# Side-chain swaps in a nanobody against a bacterial N-acetyltransferase

Target, a bacterial N-acetyltransferase: MTIQQSDDGKHGTFQLFEGKVLAGEMAYTWAGDEMLIIDHTDVNEDFRGQGVGRKLLDELIAFVRERQVKVIPLCPFAKSVFDKDPSIRDVLKV

Starting nanobody (VHH): EVQLVESGGGVVQPGGSLRLSCAASGSKYRLILSAWYRQAPGKQRELVALIMEDGSTDSADSVKGRFTISRVNAKDTVYLQMNSLRPEDTALYYCYMLFRPGSGADDYWGQGTLVTVSS

Modelled complex:
Amino acid sequence: MTIQQSDDGKHGTFQLFEGKVLAGEMAYTWAGDEMLIIDHTDVNEDFRGQGVGRKLLDELIAFVRERQVKVIPLCPFAKSVFDKDPSIRDVLKV
Amino acid sequence: EVQLVESGGGVVQPGGSLRLSCAASGSKYRLILSAWYRQAPGKQRELVALIMEDGSTDSADSVKGRFTISRVNAKDTVYLQMNSLRPEDTALYYCYMLFRPGSGADDYWGQGTLVTVSS
């Protein structure tokens, strides 16, 4: 599986591919100078239960840690992961 | 187009209080997040306080217990109550609002209101 990132300076996505098949996508929006909003997560039905959403979130977390950016998870999936896992709360804004 | 109008800045003695206000005009979209930022001369702009759509708030450690952010949803108006002001709080204070006009989000910045804390 490979993850690709696209970012146009306002909106961005992380996309997970299994070969040439899109397994899932996590979309985000830049907010202010130092915040990143996780907008939504879409997982391909054929890949449910394979941790696609968590893999996408982990890549986003690595991205924001490298840049010292804080995250606001509006996406329910992302929010639930932050609620259950204290080890990644260092990137949370609230 | 959304325009943010700030007011409430001024000159105050240490230990004094000020209340900043910011009103959005022209918005037809859901307000997701409001915040106040500040920038002192020669420093980077920093987040002071934010309030999310669900009412949850956060603030910088340097202002916790002294500054309170609040809002009036019906008017798209946000306030910053600043108590126990210190000289290091002197800065240009900016209102920030994030709206959701559909599948994305749009942010807006005010022009800034100056707060000076000096004896």

The site comprised target strand residues H11, T29, W30, M35, I37, D39, H40, D42 and I72, and loop residues K10, A31, G32, L74, K93 and V94. Numbering ran sequentially along each chain and followed no antibody scheme. All structures and binding outcomes were predictions, with no measurements behind them. Each round was compared with the parent sequence, meaning the best design up to that point.

## The three CDR loops

Round 1 swapped I to W at position 32 in CDR1 and R to Y at position 100 in CDR3. The starting nanobody had no dependable pose, so none of its residues had known contacts. Computed binding went down. The added aromatic rings left the pose unresolved, and the swaps were dropped.

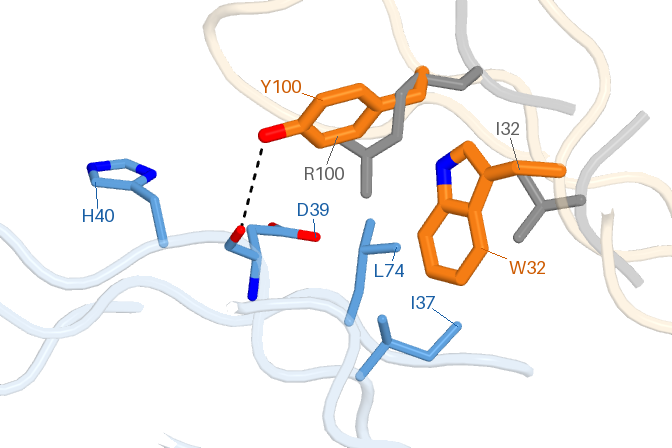
I to W at position 32 and R to Y at position 100 near target I37, D39, H40 and L74, with old side chains gray, new ones orange and target residues blue. Here and below, any dashes link polar atoms that lie close in one sampled model; some don't hold up in repeat predictions, and the text doesn't count them.

Round 2 changed three CDR3 residues: P to R at position 101, A to V at position 105 and D to V at position 107. The set was predicted to be neutral. No reliable pose emerged, and the parent sequence was retained.

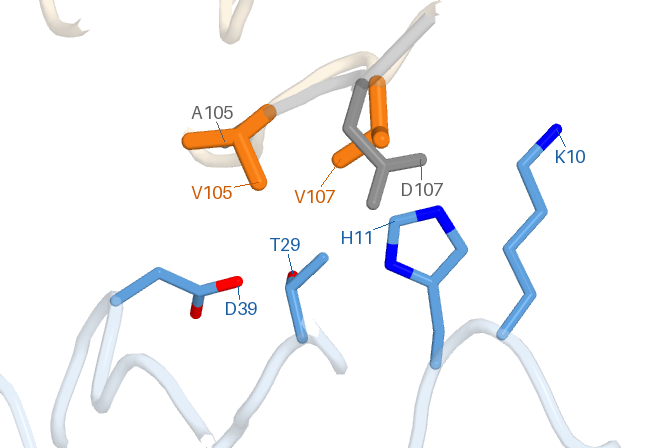
A to V at position 105 and D to V at position 107 near target K10, H11, T29 and D39, with the old binder overlaid on the new pose.

Round 3 combined S to Y at position 56 and D to K at position 58, both in CDR2, with D to E at position 106 in CDR3. Predicted affinity was lower, and the variant was discarded. With its placement uncertain, the decline could not be traced to any contact.

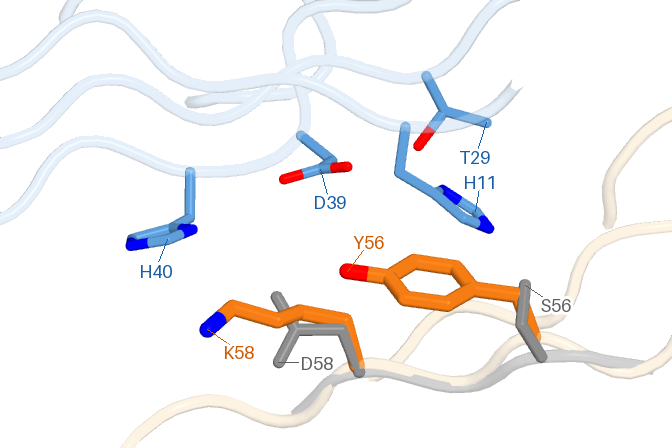
D to K at position 58 and S to Y at position 56 near target H11, T29, D39 and H40, with the old binder overlaid on the new pose.

Round 4 paired A to V at position 105 with D to P at position 106. This was predicted to diminish binding and was not kept. Proline restricts a loop's backbone, but without a trustworthy pose its role remained unknown.

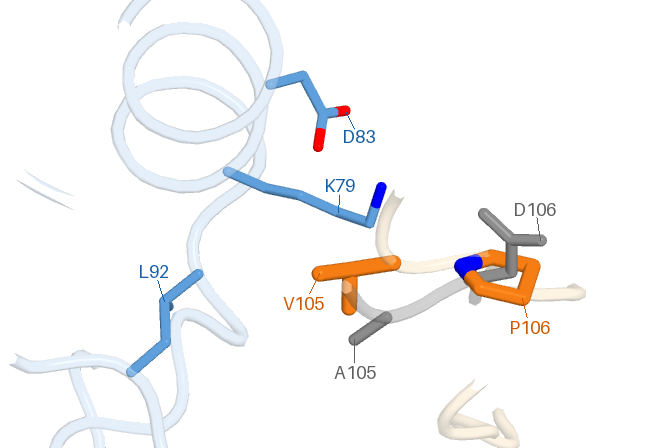
A to V at position 105 and D to P at position 106 near target K79, D83 and L92, with the old binder overlaid on the new pose.

Round 5 involved all three loops: L to H at position 33, S to A at position 56, T to L at position 57 and A to L at position 105. The combination was expected to reduce affinity. It too lacked a settled pose and was set aside.

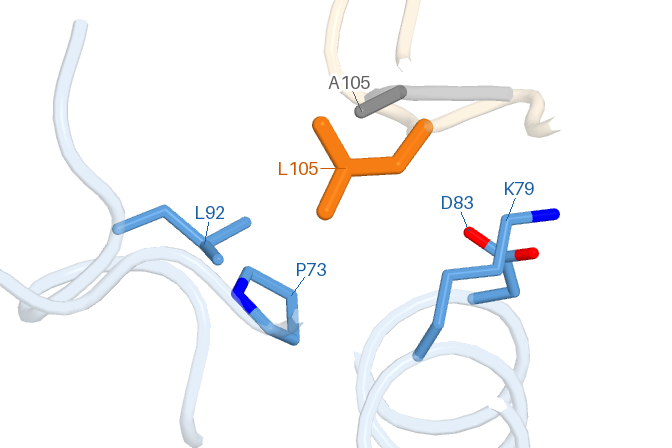
A to L at position 105 near target P73, K79, D83 and L92, with the old binder overlaid on the new pose.

Round 6 made a single swap in CDR2, L to F at position 50. It was predicted to be deleterious. The larger side chain did not resolve the pose, and leucine stayed.

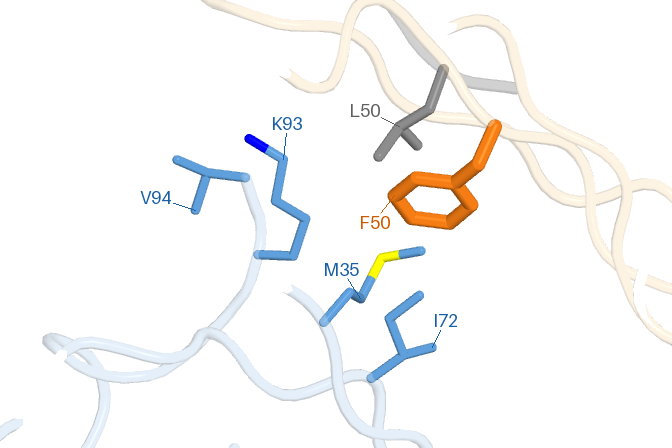
L to F at position 50 near target M35, I72, K93 and V94.

Round 7 made a single swap in CDR3, L to Y at position 98. Computed binding went up sharply, and the variant became the parent sequence. The nanobody now had a well-defined pose, in which Y98 lay against target T29, I37, D39 and L74 and hydrogen-bonded to D39. Tyrosine probably suited this mixed patch because its ring could cover the nonpolar side chains while its hydroxyl paired with the carboxylate, which leucine cannot do.

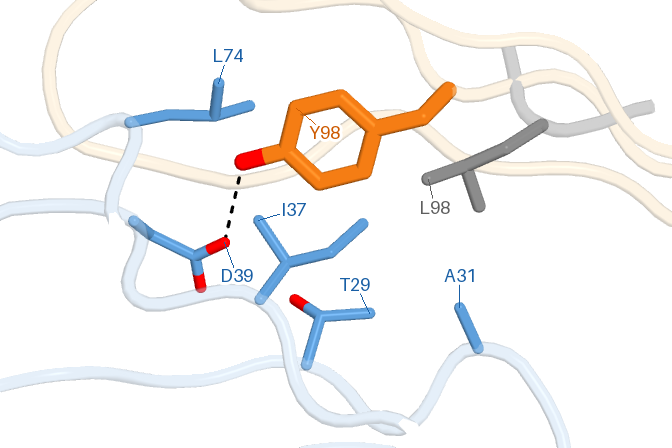
L to Y at position 98 near target T29, A31, I37, D39 and L74.

## The surface around target A31, I37 and I72

Round 8 swapped I to F at position 32, L to K at position 33, Y to F at position 98 and R to Y at position 100. Binder I32 had rested on target L74, L33 had grazed I37 and I72, Y98 had bonded to D39, and R100 had brushed L74. Predicted affinity was much lower, the pose became unreliable, and the set was rejected. Removing the Y98 hydroxyl and placing a charge beside two isoleucines were both plausible causes, though neither was tested alone.

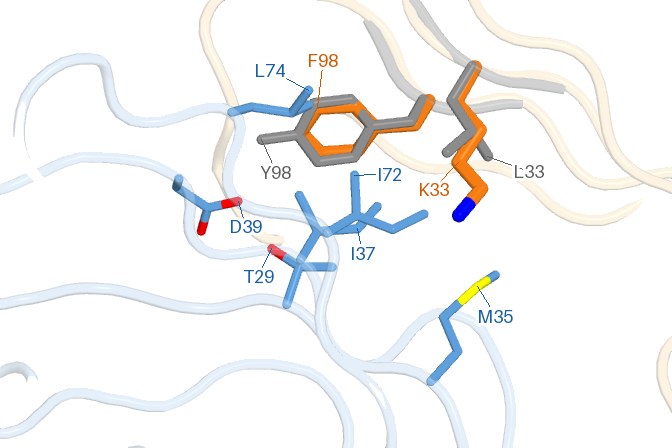
Y to F at position 98 and L to K at position 33 near target T29, I37, D39, I72 and L74, with the variant overlaid on the earlier pose.

Round 9 swapped Y to N at position 96, where the ring had covered target A31, and R to I at position 100, which had only light contact with L74. The pair was predicted to be strongly deleterious and was dropped. No dependable pose remained. Asparagine may have been too small and polar to cover A31, but the arginine's loss could also have mattered.

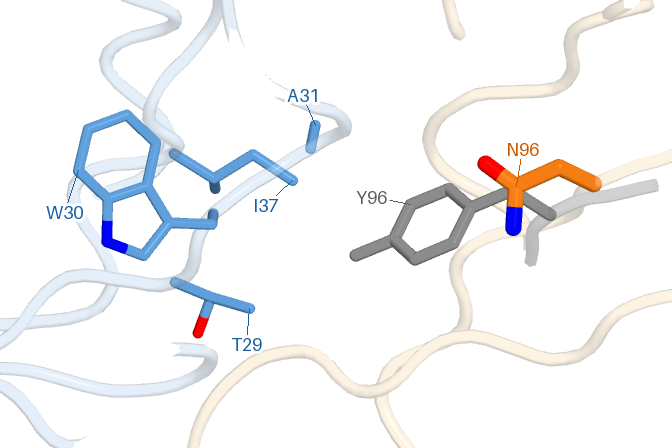
Y to N at position 96 near target T29, W30, A31 and I37.

Round 10 swapped M to K at position 52, whose methionine had leaned on target I72. Computed binding went down steeply, so methionine was retained. The nanobody adopted a different pose, with K52 against target A31 and M35 and hydrogen-bonded to the A31 backbone. The nonpolar surface at I72 probably accommodated a charge poorly, and the new hydrogen bond evidently did not compensate.

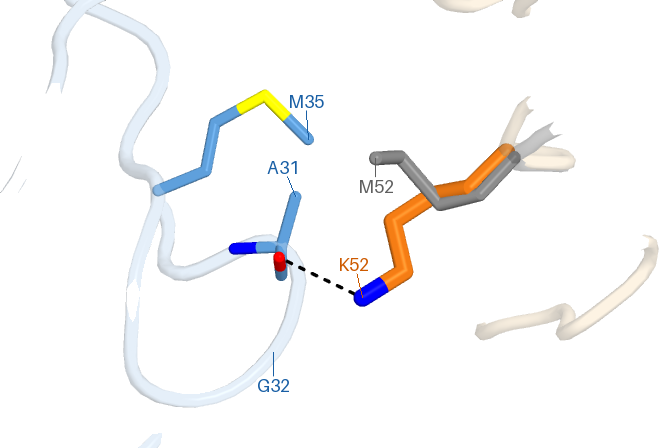
M to K at position 52 near target A31, G32 and M35, with the old binder overlaid on the new pose.

## The CDR3 loop and the charged parts of the site

Round 11 swapped I to R at position 32, S to R at position 103 and D to L at position 106. Binder I32 had contacted target L74, whereas the other two had no persistent partner. The set was expected to enhance affinity and was carried forward. R103 lay against target H40 and formed a salt bridge with D42, and the binder's G102 backbone gained a hydrogen bond to H40. R32 only skimmed L74, L106 stayed clear of the target, and binder D107 lost its hydrogen bond to H11. The new charge pair was the likeliest benefit, although it was not isolated.

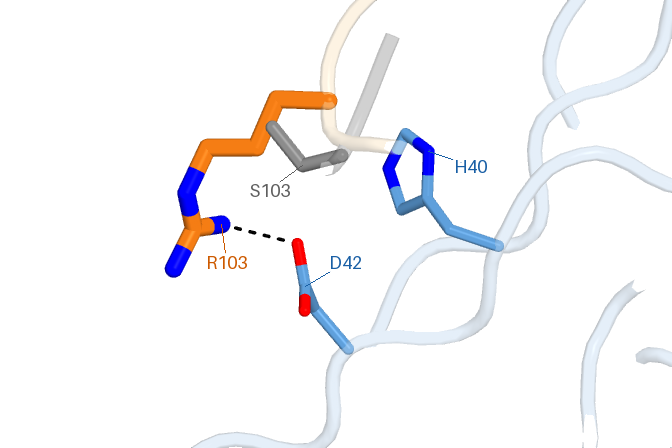
S to R at position 103 near target H40 and D42.

Round 12 swapped L to N at position 33, D to S at position 58 and A to S at position 105. Binder L33 had sat on target I72, D58 had formed a salt bridge with K93 and touched V94, and A105 had grazed H11, T29 and D39. The swaps were predicted to diminish binding greatly and were discarded. The pose was no longer defined, perhaps because a hydrophobic contact and a charge pair were removed together.

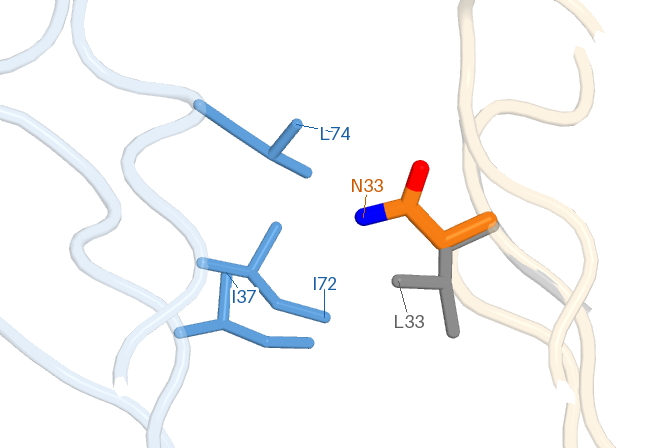
L to N at position 33 near target I37, I72 and L74, with the variant overlaid on the earlier pose.

Round 13 swapped D to E at position 58 and Y to D at position 96, altering the partners of target K93 and V94 and of target A31, respectively. Predicted affinity was far lower, and the parent sequence stood. In a shifted pose, E58 touched K93 without a salt bridge, D96 paired with target K10, and binder D107 met H11. Binder Y37 lost its hold on target A31 and G32, and binder L50 left K93. Either the longer acid or the missing ring could have displaced the nanobody, and a new salt bridge did not make up for it.

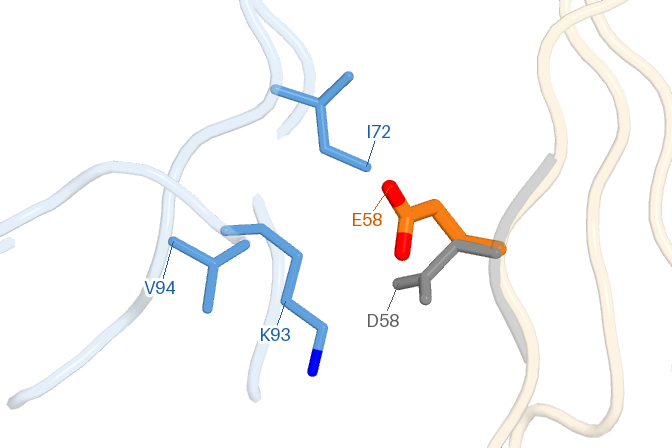
D to E at position 58 near target I72, K93 and V94, with the old binder overlaid on the new pose.

Round 14 swapped P to R at position 101, where proline had rested against target D39. This was predicted to be beneficial and was adopted. R101 made no lasting target contact; binder R32 settled onto L74, while the G102 hydrogen bond to H40 disappeared. These contacts did not clearly explain the gain, which may have reflected a freer loop or added positive charge near an acidic patch. The same swap had been part of the neutral set in round 2, before Y98 was present.

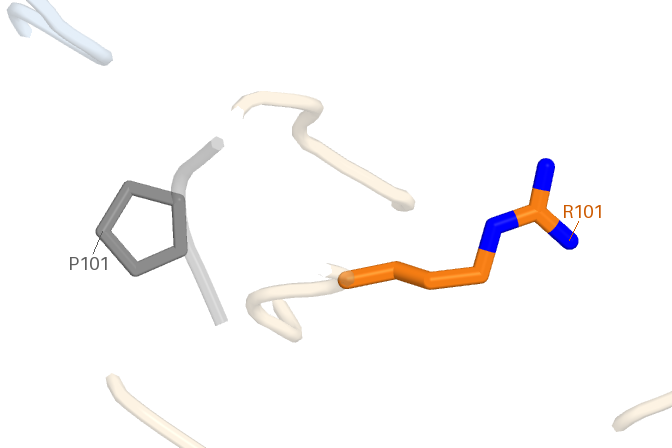
P to R at position 101, with the old binder overlaid on the new pose and no target residue close enough to draw.

Round 15 swapped D to G at position 58, Y to F at position 96 and Y to N at position 98. The old residues had supplied the salt bridge to target K93, the cover over A31, and the ring that met T29, I37 and L74 while bonding to D39. The set was expected to reduce affinity severely and was rejected. The pose could no longer be trusted, probably because several anchors had changed at once.

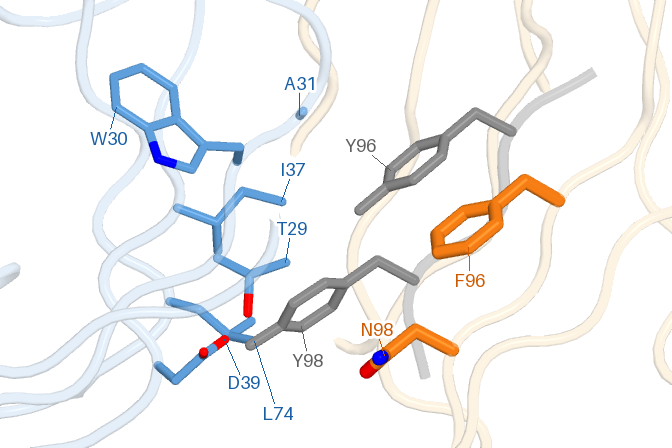
Y to N at position 98 and Y to F at position 96 near target T29, W30, A31, I37, D39 and L74.

Round 16 swapped D to T at position 107, which had made only glancing contact with target H11, T29 and W30. Computed binding was essentially unchanged, and the swap was not taken up. T107 lightly touched target K10 and T29, while binder Y96 gained a hydrogen bond to the W30 backbone and R100 moved against D39. These extra contacts brought no clear predicted advantage.

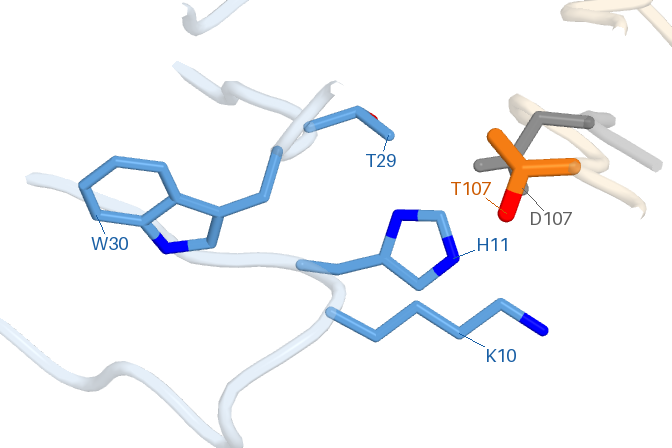
D to T at position 107 near target K10, H11, T29 and W30.

## CDR2, CDR1 and the periphery

Round 17 swapped M to L at position 52, which had contacted target I72, and S to T at position 56, which had just reached V94. The pair was predicted to boost binding and entered the parent sequence. T56 now pressed against V94, L52 lightly touched I72 and V94, and binder L33 gained contact with I37. Threonine's extra methyl group may have improved the fit, while leucine, unlike the earlier lysine, kept position 52 nonpolar. Their separate contributions were unknown.

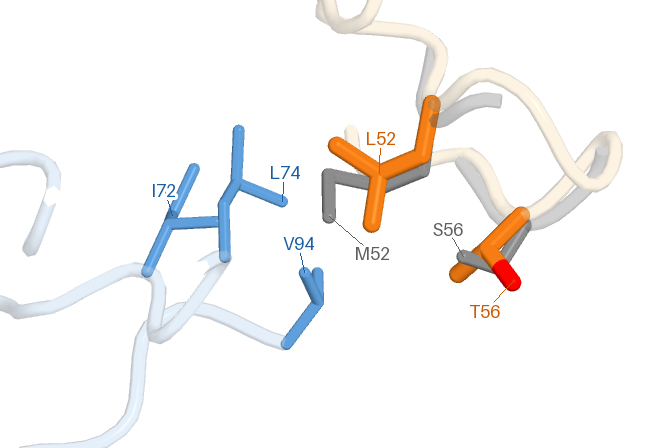
M to L at position 52 and S to T at position 56 near target I72, L74 and V94.

Round 18 swapped Y to G at position 29 in CDR1, where the tyrosine had no regular target partner. The swap was predicted to be neutral and was not retained. Glycine made no steady contact either, suggesting that this side chain lay outside the interface.

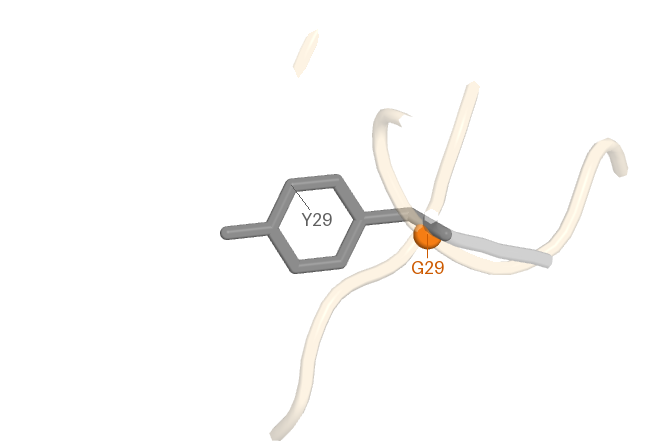
Y to G at position 29, with no target residue close enough to draw.

Round 19 swapped K to A at position 28, Y to G at position 29, T to I at position 57 and D to T at position 107. Of these, only binder D107 had reached the target, brushing H11, T29 and W30. Predicted affinity was higher, and all four swaps were kept. A28, G29 and I57 stayed off the target, and T107 grazed target K10 and T29. The Y96 and R100 contacts from round 16 returned, joined by a hydrogen bond from the binder's A105 backbone to H11. Since the swaps at 29 and 107 had each appeared neutral alone, the gain probably arose indirectly from the other two or from the combination.

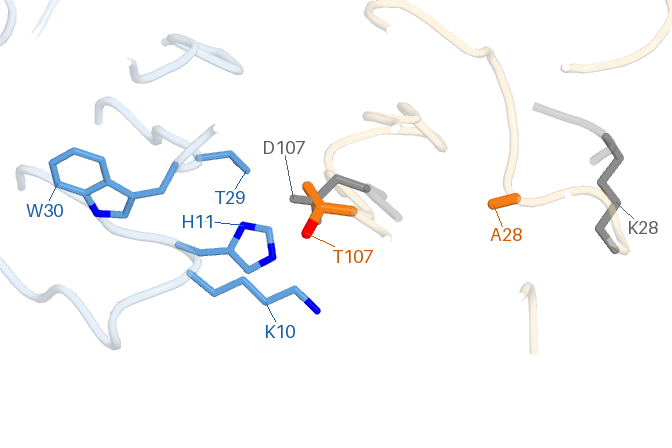
D to T at position 107 and K to A at position 28, shown with target K10, H11, T29 and W30.

## The assembled interface

The round 19 design was the best overall, with a confidently modelled interface and far higher predicted affinity than the start.

Final sequence: EVQLVESGGGVVQPGGSLRLSCAASGSAGRLRLSAWYRQAPGKQRELVALILEDGTIDSADSVKGRFTISRVNAKDTVYLQMNSLRPEDTALYYCYMYFRRGRGALTYWGQGTLVTVSS

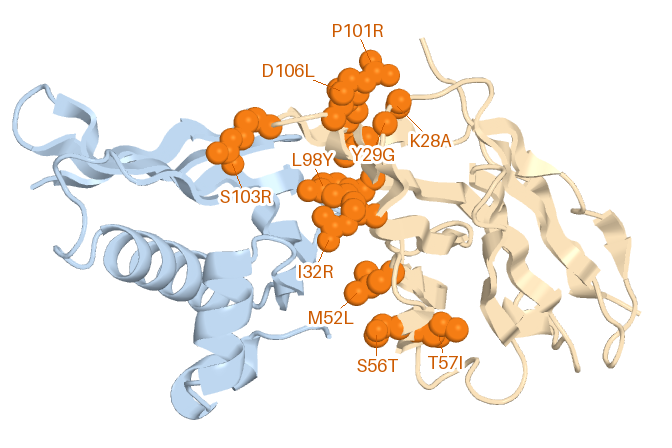
The whole final complex, with the target pale blue, the binder pale orange and side chains that differ from the start as orange spheres.

## What this target wanted from a binder

The predictions favored tyrosine at binder position 98 most clearly, with its ring over target T29, I37 and L74 and a hydrogen bond to D39. Beside it, binder Y96 and framework Y37 contacted target A31 and G32, respectively, and bonded to the backbone of W30 and A31, while framework W109 also lay on G32.

The target's nonpolar surface was best matched by leucines: binder L33 on I37 and I72, L50 on M35 and the K93 side chain, and L52 on I72 and V94. Binder T56 added contact with V94, and R32 lay along L74. Around this core, the predictions favored aspartate at binder position 58 opposite K93, arginine at 103 opposite D42, and arginine at 100 against D39 and its backbone. The binder's A105 backbone engaged H11.

The predictions argued against lysine at binder position 52 and, on the weaker evidence of combined swaps, against polar residues at 33 or replacing D58, Y96, Y98 or R100. New hydrogen bonds and salt bridges were not favored when they came at the cost of the established pose.